Student: Which surface of the target, lysophospholipase-like protein 1, does this nanobody cover?

The target is: MAAVPSAVHLPRCVVSPTGRHSASLIFLHGSGHSGQGQREWIKHVLNQDLTFQHIKIIYPTAPSRPYTPLKGGLSNVWFDRFKISMDCPEHLESIDSMCQVLSGLIDEEVKTGIQKSRILIGGFSMGGCMAMHLAYRSHPDVAGVFVLSGFLNKASVVYQDLQQGGRMLPELFQCHGSADNLVLHAWGKETNSKLKSLGVSTTFHSLPNLNHELNKTELEKLKSWILTRLPGETDGQSE

The starting nanobody is: EVQLVESGGGVVQPGGSLRLSCVASRIIFRTFQFAWYRQTPGNQRDWLATINFNDITSYADSVKGRFTVSRDNAKNTVYLQMNSLRPEDTALYYCRDSFLGYWGQGTLVTVSS

Predicted structure:
């Protein structure tokens, strides 16, 4: 099953580790953006790339496809949706198709010698949603999941899959701006609460007065969390 | 937050041309995708054109060949060149950042003799 999705090779932008590669992080952009755009946005906010001694960071670009909220206009999206709202069904066919494609990217990293327990998956907005589907439904053995300004629909199949229980689930790091008027803060909060009730170990950082955007505080918190989930092989926790 | 301001609308005869501008602020403009929409009274906004960060463009069938979207990253500006205008192109025209989803205020285009 995973062999077929690896034939679809998404373009990607990569930030190499400064030392020996022993872990990887996949960072999924929001709707209408790109891997290069996500990297450049982070670089602008931090005044340098998000970079680590031992972690390769992969910024794939979603395929350009018709997007229903744009009335069929082409956009770089991981999946289609009927509208930007918690209160509608998911477009499961496109989500599942993209889960297969992104599983191919994970398989590539594993083939280079990186264990899944040393891979983080996460993203901004739609990318955060995609990351939750990918991790909780297809790759529960990843090191963790991060979601920046993202949400799951109330009827998401992620919740249905997690209700089956009896397995370890990747930890969730989640941030959301309190002033976000595009993806409401309440949507992110509800997503975090539901995942917690289903057994996910979660953190939720409410960022004061932040809109649907990234800021330095958020990215510094994310960087710290990444290091707790993907420590260096020589115990980088000795600080 | 993103701010988008459209301009360049006006009254034009059928067959004429207009160029709309959309100036964006408070963003890293070069990383954003933008789109143009239009709206007639009582209807939803209709997508017309999109331009991504690499200048790749797409168009709705109703305007393909007549409208051209472009961008100037140095000026933080997106353009919509409208040629061979028809009375059915009369509408309020909006730009939108397709990444974060912010809208401009709109600029009116009227095509009539």
């Amino acid at each position: 099953m995973a062999a077929v999705p690896s034939a679809v090779h998404l373009p990607r932008c990569v930030v190499s580790p400064t030392g020996r590669h022993s872990a990887s992080l996949i960072f999924l952009h929001g709707s209408g953006h790109s891997g290069q755009g996500q990297r450049e946005w982070i670089k602008h906010v931090l005044n340098q790339d998000l970079t680590f001694q031992h972690i390769k960071i992969i910024y794939p670009t979603a395929p350009s496809r018709p997007y229903t909220p744009l009335k069929g206009g082409l956009s770089n999206v991981w999946f289609d949706r009927f509208k930007i709202s918690m209160d509608c069904p998911e477009h499961l066919e496109s989500i599942d198709s993209m889960c297969q494609v992104l599983s191919g990217l994970i398989d590539e990293e594993v083939k280079t010698g990186i264990q899944k327990s040393r891979i983080l998956i996460g993203g901004f907005s739609m990318g955060g949603c995609m990351a939750m589907h990918l991790a909780y439904r297809s790759h529960p053995d990843v090191a963790g999941v991060f979601v920046l300004s993202g949400f799951l629909n109330k009827a998401s199949v992620v919740y249905q899959d997690l209700q089956q229980g009896g397995r370890m689930l990747p930890e969730l790091f989640q941030c959301h701006g309190s002033a976000d008027n595009l993806v409401l803060h309440a949507w992110g909060k509800e997503t975090n609460s539901k995942l917690k009730s289903l057994g996910v170990s979660t953190t939720f950082h409410s960022l004061p007065n932040l809109n649907h955007e990234l800021n330095k505080t958020e990215l510094e918190k994310l960087k710290s969390w990444i290091l707790t989930r993907l420590p260096g092989e020589t115990d980088g926790q000795s600080e | 937050e993103v701010q988008l301001v459209e301009s360049g609308g006006g009254v034009v005869q059928p067959g004429g041309s207009l160029r709309l501008s959309c100036v964006a602020s408070r963003i890293i403009f070069r990383t954003f995708q933008f789109a143009w929409y239009r709206q007639t009274p009582g209807n939803q906004r209709d997508w017309l054109a999109t331009i991504n960060f690499n200048d790749i463009t797409s168009y709705a069938d109703s305007v393909k060949g007549r409208f051209t979207v472009s961008r100037d990253n140095a000026k933080n500006t997106v353009y919509l060149q409208m040629n061979s205008l028809r009375p059915e192109d009369t509408a309020l025209y909006y730009c939108r950042d397709s990444f974060l989803g912010y809208w401009g205020q709109g600029t009116l285009v009227t095509v009539s003799s």

Tutor: The site spans a helix carrying target E40 and W41, a strand from G73 to N76, and loops around H33 and H212. All structures and binding outcomes here come from computation, not measurement. Numbering runs sequentially along each chain, without an antibody scheme.

Student: I only have budget for mutants that improve binding. Does F to V at position 99, in CDR3, qualify?

Tutor: The starting nanobody has no reliable pose, so F99 has no contacts to describe. The substitution qualifies: predicted binding rises greatly, and this becomes the parent sequence. V99 rests against target G32 and H33, where the larger ring may not fit.

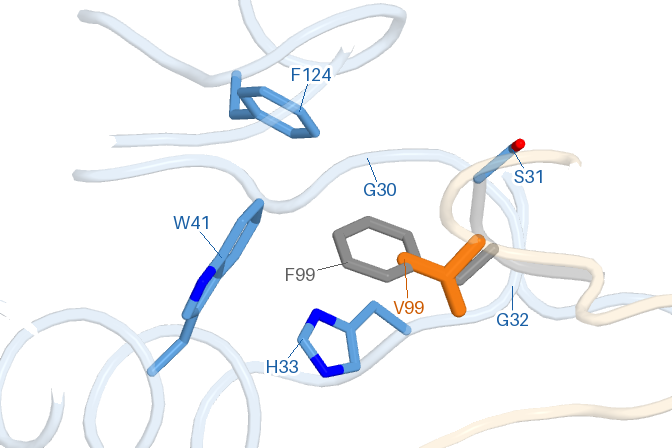
F to V at position 99, with the old side chain gray, the new one orange, and target G30, S31, G32, H33, W41 and F124 blue. In every panel, a dashed line is a polar contact in that particular model; the text goes by what most predictions agree on, which may be fewer bonds.

Student: Binder L100 lies against target W41 and F124. Does L to N at position 100 make the binder less effective?

Tutor: No, it is predicted to be more effective, and becomes the parent sequence. N100 keeps the W41 contact and hydrogen-bonds to the backbone of target H212, which plausibly repays the loss of F124. Binder Y102 also gains contacts with target N211 and E213, while binder V99 leaves target G32.

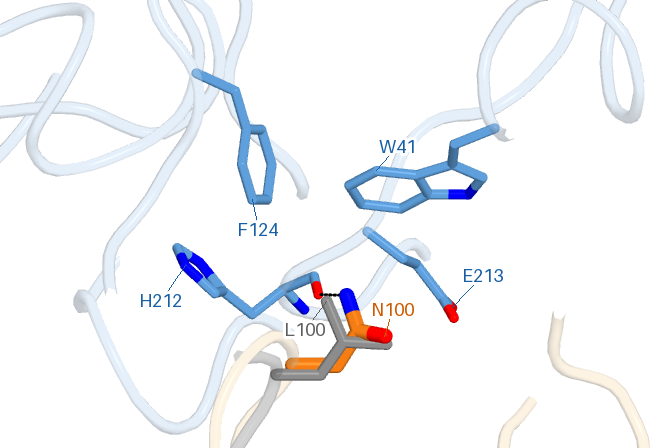
L to N at position 100, beside target W41, F124, H212 and E213.

Student: So binder Y102 now touches target N211 and hydrogen-bonds to E213. After Y to P at position 102, how does the mutant compare?

Tutor: It is expected to bind far worse than the parent sequence, which stays. P102 makes no lasting contact, and binder I28, N52 and S58 lose contacts with target E40, N76 and G73, respectively. Proline's constrained backbone may reshape CDR3 and shift the whole nanobody.

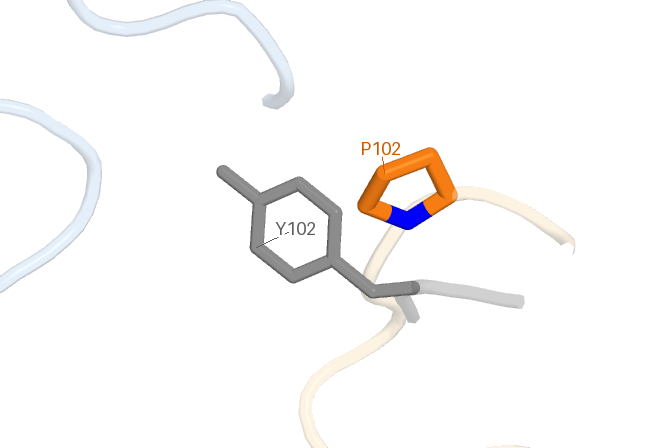
Y to P at position 102, with the old binder overlaid on the new pose.

Student: In CDR1, T31 hydrogen-bonds to target H33 and sits against G37. Is T to L at position 31 worth my budget?

Tutor: No, predicted binding falls sharply. L31 reaches target E40 and bonds to H33 through its backbone. Binder F32 gains target W41, but binder I28 and Q33 lose target E40 and S75. Leucine lacks the hydroxyl and is probably too bulky beside the helix.

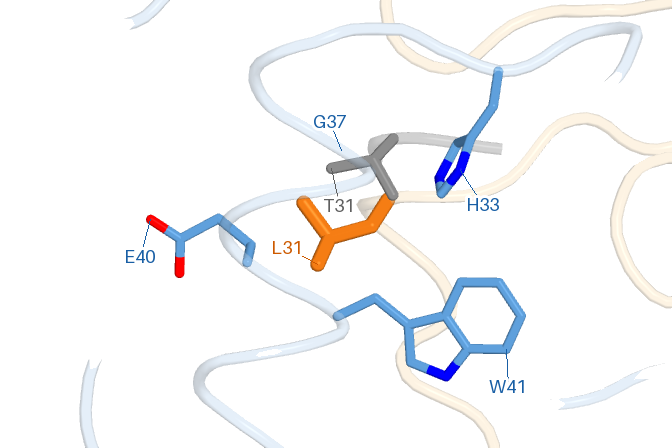
T to L at position 31, near target H33, G37, E40 and W41.

Student: Binder V99 touches target H33. Does V to T at position 99 weaken binding?

Tutor: No, modelled binding is about equal, so valine stays. T99 keeps H33 and hydrogen-bonds to the backbone of target S31, while binder T31 and F32 pick up target E40 and W41. Threonine is shaped like valine, and its new bond may only repay the cost of taking a hydroxyl out of water.

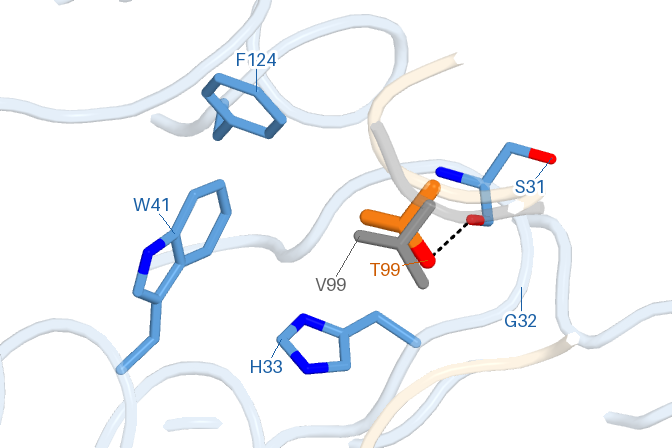
V to T at position 99, with target S31, G32, H33, W41 and F124.

Student: In CDR2, F53 contacts target H33, S34 and N76. How does F to Y at position 53 compare with the parent sequence?

Tutor: It is predicted to bind comparably and is not kept. Y53 retains only S34, while binder T31 gains target E40. Either the lost contacts matter little or the gain offsets them.

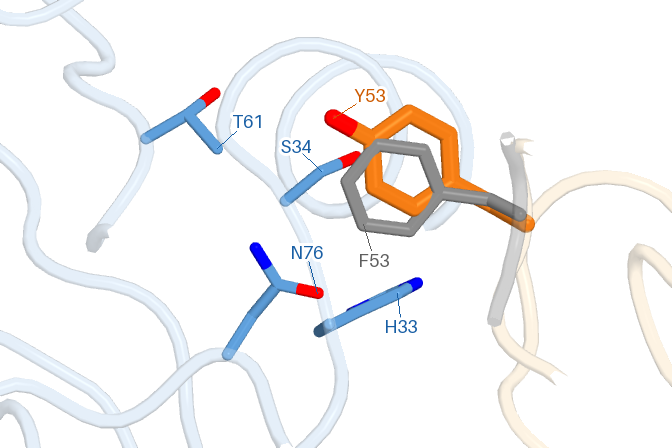
F to Y at position 53, beside target H33, S34, T61 and N76.

Student: Also in CDR2, S58 nestles against target G73 and L74, hydrogen-bonding to the L74 backbone. Does S to D at position 58 make the cut?

Tutor: It doesn't; computed binding drops steeply. D58 keeps the hydrogen bond but loses the close packing. Binder Q33 and N52 lose contacts along that strand, and CDR1 rearranges against the helix. A larger, charged group probably cannot sit so close to the strand.

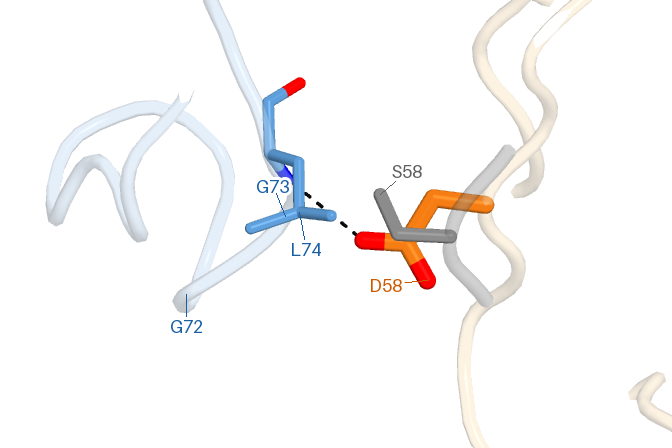
S to D at position 58, next to target G72, G73 and L74.

Student: In CDR1, F32 leans on target H33. Does F to Y at position 32 leave the binder less effective?

Tutor: No, more effective in the predictions, and this becomes the parent sequence. Y32 only grazes H33. Binder Y102 gains packing against target E213, and binder I28 loses target H44. These contacts don't clearly explain the improvement.

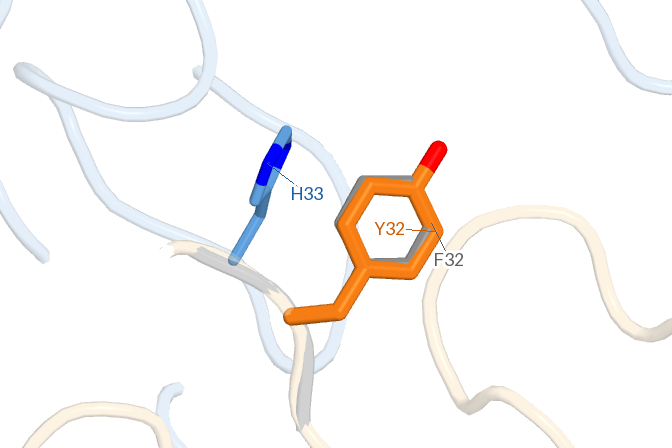
F to Y at position 32, with target H33.

Student: Binder N100 touches target W41 and bonds to the H212 backbone. Where does N to D at position 100 leave us?

Tutor: With far worse predicted binding than the parent sequence, and no dependable pose, so asparagine stays. Aspartate is similar in size, but its side chain cannot donate a hydrogen bond, and its charge may be repelled by target E213.

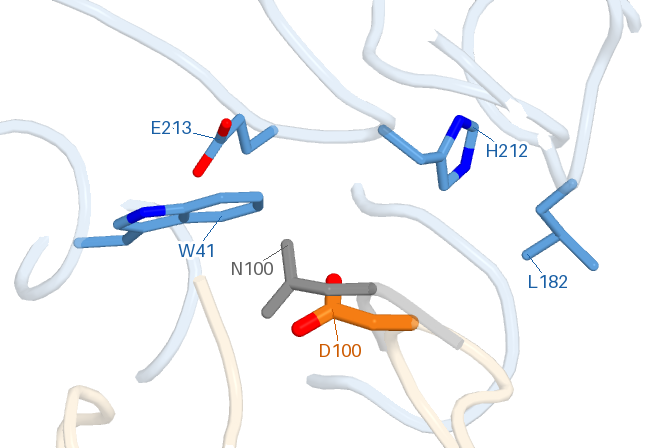
N to D at position 100, near target W41, L182, H212 and E213.

Student: Binder S58 still sits against target G73 and L74. Does S to F at position 58 earn a place in my budget?

Tutor: No, expected binding goes far down, and the mutant cannot be placed reliably. Together with the aspartate result, this suggests there is room only for a small side chain.

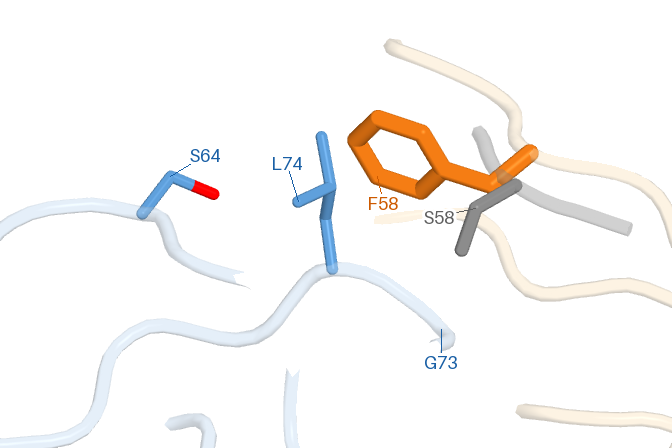
S to F at position 58, beside target S64, G73 and L74.

Student: Binder Y102 both touches and hydrogen-bonds to target N211 and E213. Does Y to I at position 102 impair binding?

Tutor: No, it is predicted to be about as effective, and the parent sequence stands. I102 merely brushes N211, while binder V99 gains target W41. Tyrosine's bonds seem dispensable, which supports a backbone explanation for proline's effect.

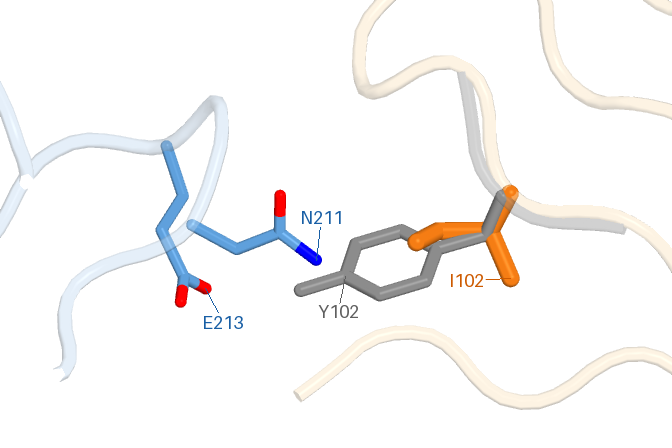
Y to I at position 102, with target N211 and E213.

Student: In CDR3, R96 just skims target L182. How does R to K at position 96 compare?

Tutor: Modelled binding is comparable, so arginine remains. K96 keeps the positive charge but has no consistent target contact. This position probably contributes little directly.

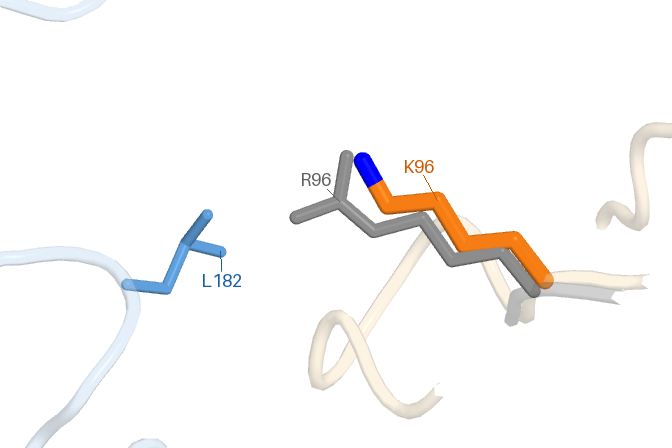
R to K at position 96, near target L182.

Student: Back at binder V99, against target H33, does V to I at position 99 qualify as an improvement?

Tutor: It doesn't; predicted binding is flat. I99 touches target G32 as well as H33, to no evident benefit. Valine, threonine and isoleucine all branch at the beta carbon, so that compact shape may be what suits this spot.

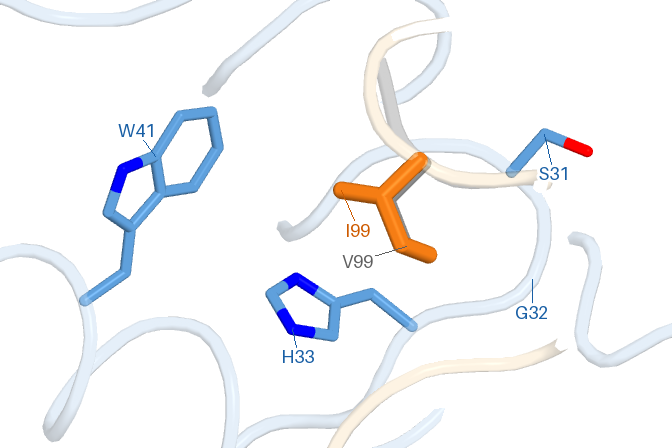
V to I at position 99, beside target S31, G32, H33 and W41.

Student: Y to F at position 102 removes the hydroxyl from a residue that bonds to target N211 and E213. Is the binder less effective?

Tutor: No, computed binding is about the same, and tyrosine is retained. F102 lies against both residues without hydrogen bonds, again suggesting that those bonds add little.

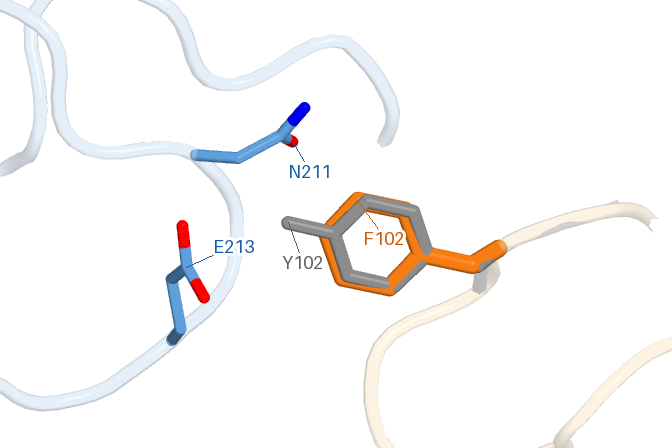
Y to F at position 102, next to target N211 and E213.

Student: Which design is best overall?

Tutor: The one combining F to V at position 99, L to N at position 100 and F to Y at position 32. It is predicted to bind far better than the start, with a confidently modelled interface.

Its sequence is: EVQLVESGGGVVQPGGSLRLSCVASRIIFRTYQFAWYRQTPGNQRDWLATINFNDITSYADSVKGRFTVSRDNAKNTVYLQMNSLRPEDTALYYCRDSVNGYWGQGTLVTVSS

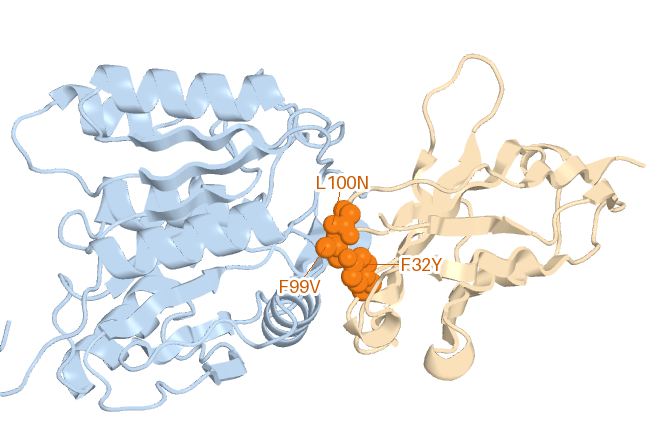
The whole final complex, with the target pale blue, the binder pale orange and side chains that differ from the start as orange spheres.

Student: What does this target want from a binder?

Tutor: The predictions favor a compact, branched residue at binder position 99 against target H33, and a neutral amide at 100 that reaches target W41 and the H212 backbone. They favor small hydroxyl residues at binder 31 and 58, against the helix and strand, and tyrosine over phenylalanine at 32. Binder 53 accepts either of those rings, 96 arginine or lysine, and 102 tyrosine, phenylalanine or isoleucine.

The modelled interface also includes salt bridges from binder R30 to target E40 and binder D46 to target K71, hydrogen bonds from binder Q33 and N52 to target S75 and N76, and binder W47 against target L70 and G73, though no mutant tests these.

The predictions argue against phenylalanine at binder 99, leucine at 31, bulk or negative charge at 58, aspartate at 100 and proline at 102.